# Fitting a nanobody to a GIY-YIG nuclease

How do you grip a surface that is both oily and charged? This site, on a GIY-YIG nuclease family protein from *Thermomonas*, mixes leucines with arginine, lysine and acidic residues across helices and strands. A binder must cover the greasy parts without leaving polar groups stranded.

Target: MTDGWHLYLLRCRDGSLYAGIATDVERRFRQHAAGTGAKYTRSHPPECVLGSRAYPDRGSALRAECALKRQPKARKLGWLLDGADAAQAGASQPS

Starting nanobody: QVQLVETGGGLVQAGGSLRLSCATSGFTLSRYVPGWYRQAPGKERELVASINVQGMTTYADSVKGRFTISRDNAKNTISLEMNSLKPDDTAVYYCNIESVYTITESNWGQGTQVTVSS

The predicted pose of the binder on its target:
Amino acid sequence: MTDGWHLYLLRCRDGSLYAGIATDVERRFRQHAAGTGAKYTRSHPPECVLGSRAYPDRGSALRAECALKRQPKARKLGWLLDGADAAQAGASQPS
Amino acid sequence: QVQLVETGGGLVQAGGSLRLSCATSGFTLSRYVPGWYRQAPGKERELVASINVQGMTTYADSVKGRFTISRDNAKNTISLEMNSLKPDDTAVYYCNIESVYTITESNWGQGTQVTVSS
Repeated sequence: MTDGWHLYLLRCRDGSLYAGIATDVERRFRQHAAGTGAKYTRSHPPECVLGSRAYPDRGSALRAECALKRQPKARKLGWLLDGADAAQAGASQPS
Repeated sequence: QVQLVETGGGLVQAGGSLRLSCATSGFTLSRYVPGWYRQAPGKERELVASINVQGMTTYADSVKGRFTISRDNAKNTISLEMNSLKPDDTAVYYCNIESVYTITESNWGQGTQVTVSS
């Protein structure tokens, strides 16, 4: 019944990216496309949803959104989709 | 080397159907976001359809209900079924992919002409 929270990444028509969280990514995309979503997407029309990732609750989705926004543009989609896989892909973590 | 080859274009009467195909090689299709774009003379290129790695599709409003994008990872192909074609669908259609690893890189095919006569 209760939908989970998702972090999603849009590509806008001008090539820019927009990140947000929602419980229903398709409905949120339609809001952005209709100009009722966010200030940024009103001046940067959205083109498509590049990907999304589910999180256990709103707080974890918000923390992930902050982390995604710190990623370089070119790596945002890979970070979003490969979070579980990328964590095991030979990454070193200094203590 | 990434390669994209579009096929399936041609001349068709209004109301007719075409199926475009994009053969891909030199990469693993499941890690890319493919799309079909079109460009008519004197117009900007526009997204017609895309399908992301999670299967979510996006269509231009002008083609919703008439066009269907699909991909077949076993054959490394991306397809666009076009039904109920209109003269306004006349354009060069391009296959495009975006790498999940480096989103700023786009790879384009050479394009295939679709002409819809009234």

All structures and outcomes here come from prediction, and none has been confirmed by experiment. Numbering runs sequentially along each chain, not by an antibody scheme. Each design changes the baseline, the best sequence so far, which stays in place unless beaten.

## 1. What does R31I/T102L do?

The binder's Arg31, in CDR1, forms a salt bridge with target Asp82. Its Thr102, in CDR3, grazes target Ala74.

Result: A large predicted loss, with no reliable binding geometry. Isoleucine cannot pair with an acid, but either change could be responsible.

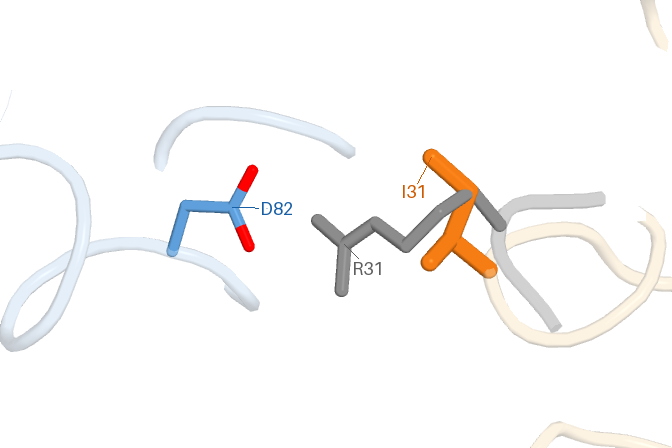
R31I near Asp82, overlaid on the earlier pose, with the old side chain gray, the new one orange and the target blue. Only one of the repeated predictions is pictured each time, with dashes for its possible hydrogen bonds; the description keeps to bonds found in a majority of the models.

## 2. How does R31N/Y101S/T104F compare?

Binder Arg31 pairs with target Asp82. In CDR3, Tyr101 brushes target Ala74, Arg75 and Asp82, and Thr104 brushes Ala74.

Result: The predicted effect is neutral. Phe104 settles against target Leu17, Lys73 and Ala74, while Ser101 stays peripheral. Asn31 disengages, and binder Glu44 loses its salt bridge to target Arg13. New packing may offset the lost charge pairs.

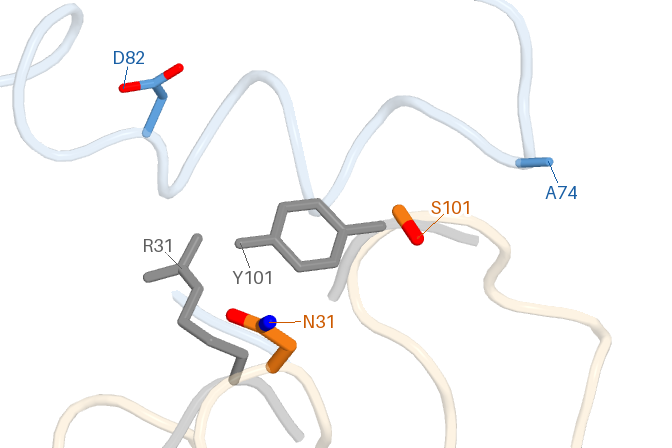
Y101S and R31N with target Ala74 and Asp82.

## 3. What happens with M56F/T102S?

Binder Met56, in CDR2, rests against target Glu26 and Val49. Thr102 only skims target Ala74.

Result: The modelled interaction gets stronger, and this becomes the baseline. Both positions keep their partners, and binder Thr104 reaches target Lys73. A rigid ring may cover the patch better than methionine, though Ser102 could contribute.

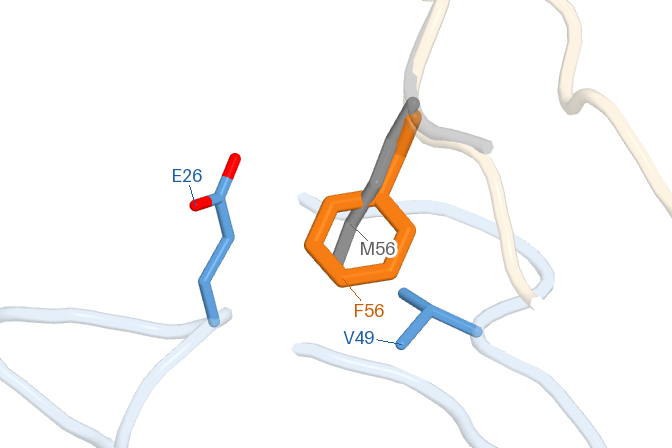
M56F beside target Glu26 and Val49.

## 4. Where does N52M/Q54N/I103V lead?

In CDR2, Asn52 and Gln54 hydrogen-bond to the backbone of target Val49 and Ser52, and touch Leu50 and Leu81, respectively. CDR3's Ile103 sits against target Leu17, Ala74 and Leu77.

Result: It ranks far worse, and no trustworthy complex emerges. Removing one amide and shortening the other may break the hold on the target's strand, while valine offers less packing.

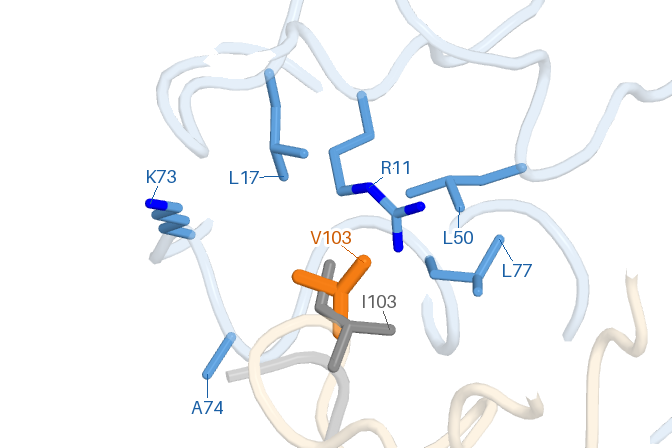
I103V among target Leu17, Ala74, Leu77 and their neighbours.

## 5. What about T58K/Y101F?

CDR2's Thr58 contacts target Phe29 and Cys48. In this baseline, binder Tyr101 lies against target Gly78 and hydrogen-bonds to Asp82.

Result: The predicted effect is strongly negative, leaving the pose uncertain. Lysine may be too long or too charged for its spot. Phenylalanine also lacks tyrosine's hydroxyl, so the cause is unresolved.

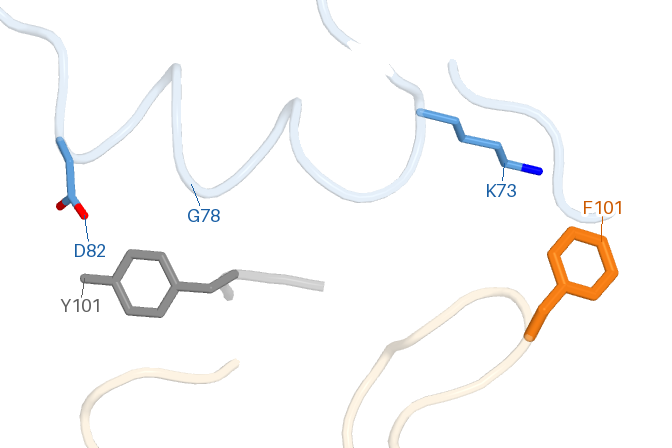
Y101F, overlaid on the earlier pose, near target Lys73, Gly78 and Asp82.

## 6. How does T58S/V100I fare?

Binder Thr58 touches target Phe29 and Cys48. CDR3's Val100 leans on target Leu77 and Leu81, with a backbone hydrogen bond to Gly78.

Result: A predicted gain, and both changes carry forward. Ser58 keeps only Cys48, Ile100 keeps valine's partners, and binder Ile103 shifts from target Leu17 to Leu50. Isoleucine's extra carbon plausibly fits the leucines more snugly, although neither change is tested alone.

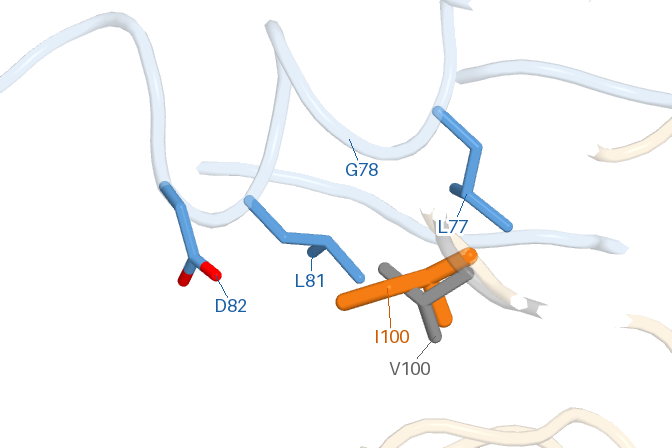
V100I with target Leu77, Gly78, Leu81 and Asp82.

## 7. What follows from F56M/I100K?

Binder Phe56 covers target Glu26 and Val49, while Ile100 meets target Leu77 and Leu81.

Result: This underperforms badly in silico, with no dependable pose. Methionine worked at 56 in the starting complex, so a charge facing the leucines is the likelier problem.

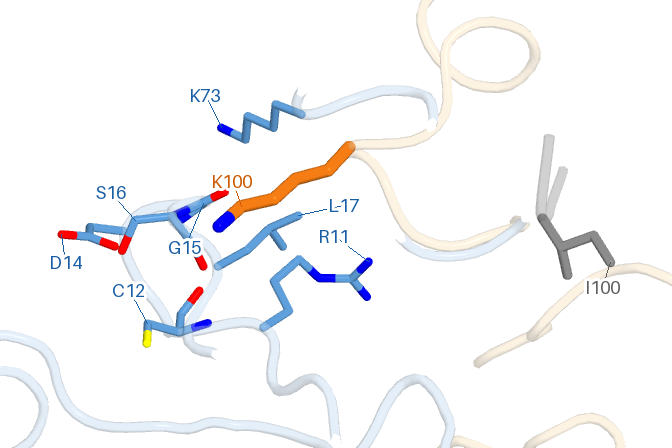
I100K, overlaid on the earlier pose, with target residues including Arg11, Leu17 and Lys73.

## 8. What does N52I/E98Q/I103Y change?

Binder Asn52 bonds to the backbone of target Val49, and CDR3's Glu98 pairs with target Arg11. Ile103 contacts target Leu50, Ala74 and Leu77.

Result: The modelled interaction gets weaker. Tyr103 adds target Leu17 and Lys73, but Ile52 loses the hydrogen bond and Gln98 hardly reaches Arg11. Binder Arg31, Phe56 and Ser58 also shed contacts, suggesting that local packing comes at a wider cost.

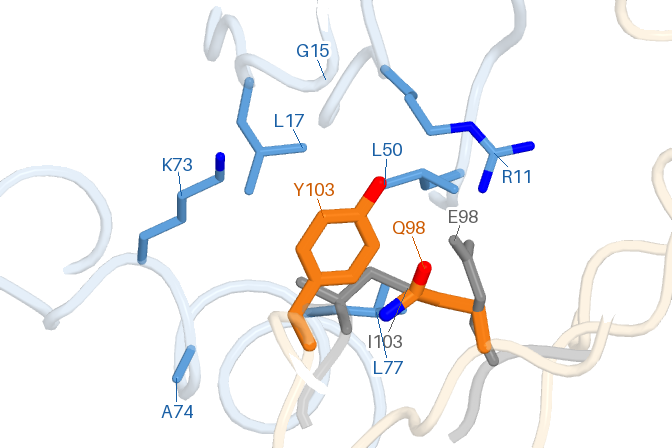
I103Y and E98Q with target residues including Arg11, Leu17 and Leu77.

## 9. How does R31Y/Y101V rank?

Both old binder residues engage target Asp82, Arg31 by a salt bridge and Tyr101 by a hydrogen bond.

Result: The predicted loss is large, and the binder cannot be placed with confidence. Design 2 tolerates replacing both residues, so losing Asp82 is probably not the whole explanation.

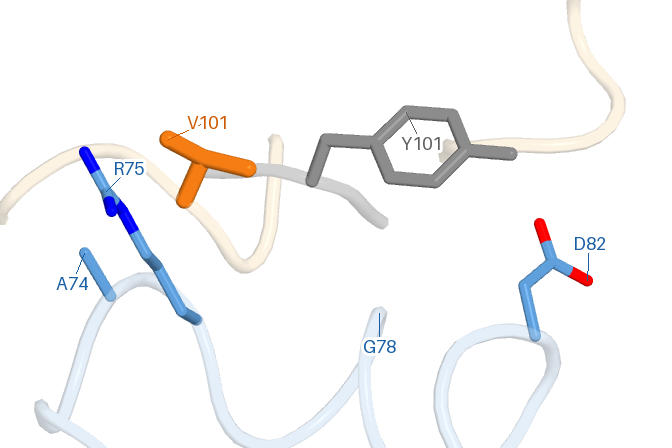
Y101V, overlaid on the earlier pose, near target Ala74, Arg75, Gly78 and Asp82.

## 10. What comes of I100W/I103H?

Both binder isoleucines touch target Leu77, and their backbones hydrogen-bond to target Gly78 and Ala74, respectively.

Result: It ranks much worse and yields no convincing complex. Tryptophan may crowd the helix, and histidine may be too polar for the neighbouring patch.

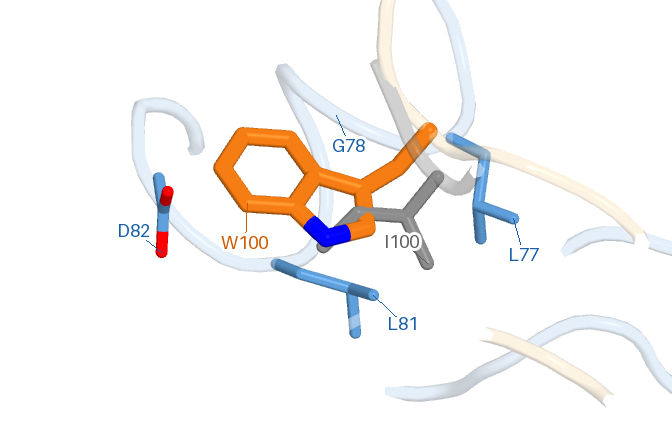
I100W beside target Leu77, Gly78, Leu81 and Asp82.

## 11. What is the effect of V33I/E98L/Y101R?

CDR1's Val33 just reaches target Leu50 and Leu77. Binder Glu98 pairs with target Arg11, and Tyr101 bonds to target Asp82.

Result: This outperforms the baseline in silico and replaces it. Ile33 now presses against Leu50, and binder Ile103 trades Leu50 for target Leu17 and Lys73. Leu98 and Arg101 make only glancing contacts. Better hydrophobic packing may outweigh the lost polar bonds, but no single change can claim the credit.

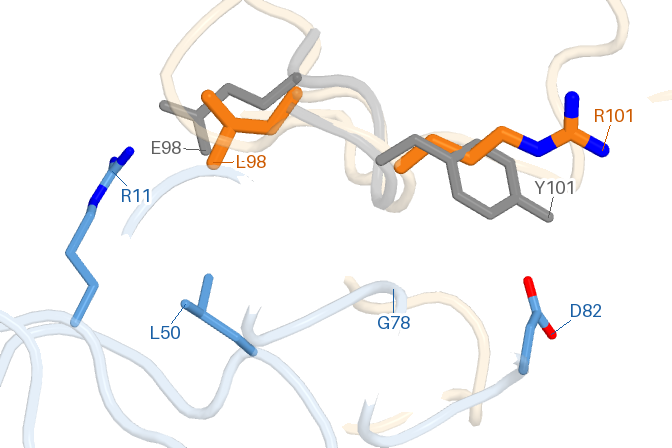
Y101R and E98L with target Arg11, Leu50, Gly78 and Asp82.

## 12. What happens with L98M/I103D?

Binder Leu98 skims target Arg11 and Leu50. Ile103 nestles among target Leu17, Lys73, Ala74 and Leu77.

Result: The modelled interaction gets much weaker. Met98 touches Arg11, and Asp103 leaves the hydrophobic patch to form a salt bridge with it. Binder Tyr37 loses its own hydrogen bond to Arg11. The new charge pair seems a poor trade for isoleucine's packing.

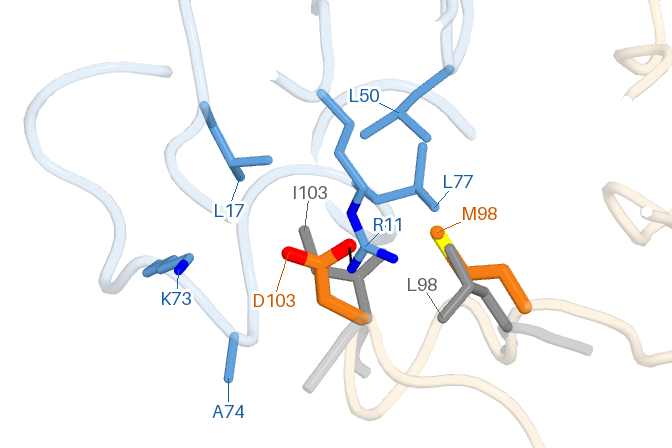
I103D and L98M with target residues including Arg11, Leu17 and Ala74.

## 13. How does L98E/I100E compare?

Binder Leu98 lies at the fringe of target Arg11, and Ile100 lies against target Leu77 and Leu81.

Result: A large predicted loss. Glu98 restores the Arg11 salt bridge, and Glu100 keeps isoleucine's contacts. Because earlier baselines carry Glu98, the likely cost is pressing a carboxylate against leucines.

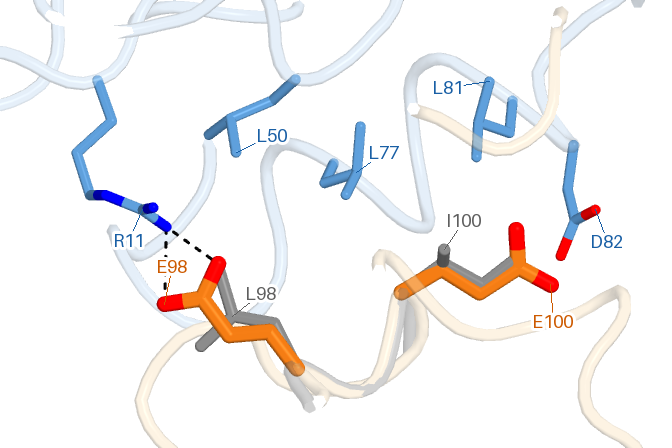
I100E and L98E with target residues including Arg11, Leu77 and Leu81.

## 14. Where does N52Y/S58Y/I100M lead?

Binder Asn52 engages target Val49 and Leu50, Ser58 touches Cys48, and Ile100 holds Leu77 and Leu81.

Result: It underperforms heavily in silico and docks differently. Tyr52 contacts target Glu26, Phe29 and Val49, and Tyr58 contacts Glu47 and Cys48, but Met100 comes away. The added rings may push the binder off its helix contacts.

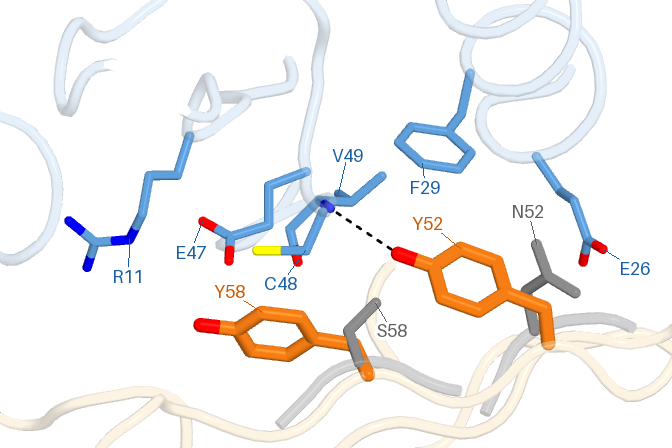
N52Y and S58Y, with the old binder overlaid on the new pose, near target residues including Phe29, Cys48 and Val49.

## 15. What does V53N/S102T do?

CDR2's Val53 grazes target Leu81, and CDR3's Ser102 grazes target Ala74.

Result: The ranking is essentially unchanged. Asn53 has no lasting partner and Thr102 stays marginal. Elsewhere, binder Glu105 gains a salt bridge with target Arg11, while Arg31 loses its own and Ile103 loses its backbone bond. These shifts may roughly cancel.

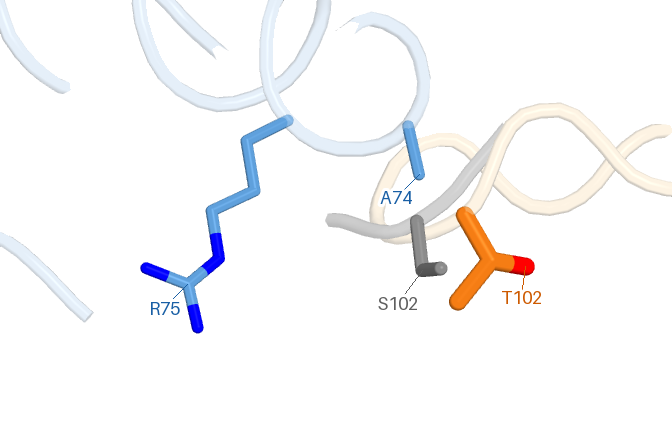
S102T near target Ala74 and Arg75.

## 16. What about F56M/L98A?

Binder Phe56 now spans target Glu26, Phe29 and Val49. Leu98 lightly contacts target Arg11 and Leu50.

Result: The predicted effect is sharply negative, with no well-defined pose. Losing the ring may loosen CDR2, and alanine may leave a gap, but the two cannot be separated.

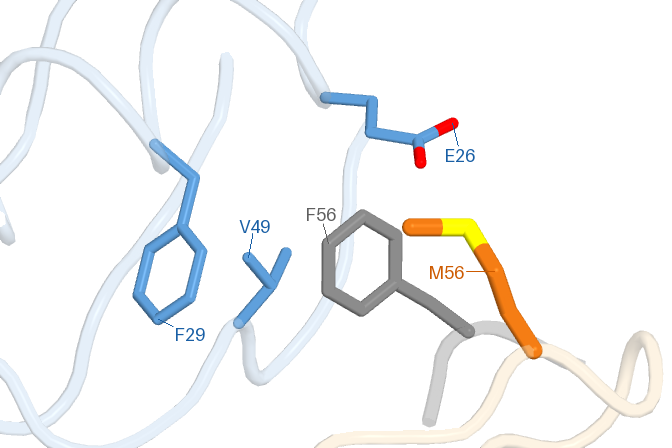
F56M, overlaid on the earlier pose, with target Glu26, Phe29 and Val49.

## What this target wants

The best sequence is design 11, carrying V33I/M56F/T58S/E98L/V100I/Y101R/T102S. It ranks far better than the start, with a moderately confident predicted interface.

Final nanobody: QVQLVETGGGLVQAGGSLRLSCATSGFTLSRYIPGWYRQAPGKERELVASINVQGFTSYADSVKGRFTISRDNAKNTISLEMNSLKPDDTAVYYCNILSIRSITESNWGQGTQVTVSS

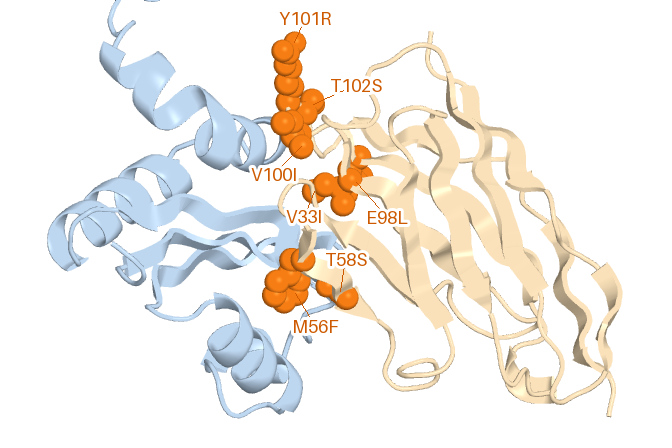
The final complex, with the target pale blue, the binder pale orange and the changed side chains as orange spheres.

The predictions favor branched, hydrophobic side chains at binder positions 100 and 103, covering target Leu77, Leu81, Leu17 and Ala74 while the backbone hydrogen-bonds to the helix. They also favor Ile33 against target Leu50, a ring at 56 over Phe29 and Val49, and a small residue at 58 beside Cys48. Most changes come in groups, so these preferences are inferences.

The favored polar anchors are binder Asn52 and Gln54 on the target's strand backbone, along with framework Tyr37 on target Arg11. Salt bridges look more negotiable: Arg31 retains one, but the best design does without Glu98's. Designs that put charge or bulky rings at 100 or 103, replace Asn52, or enlarge position 58 all rank worse, so the predictions favor avoiding those changes.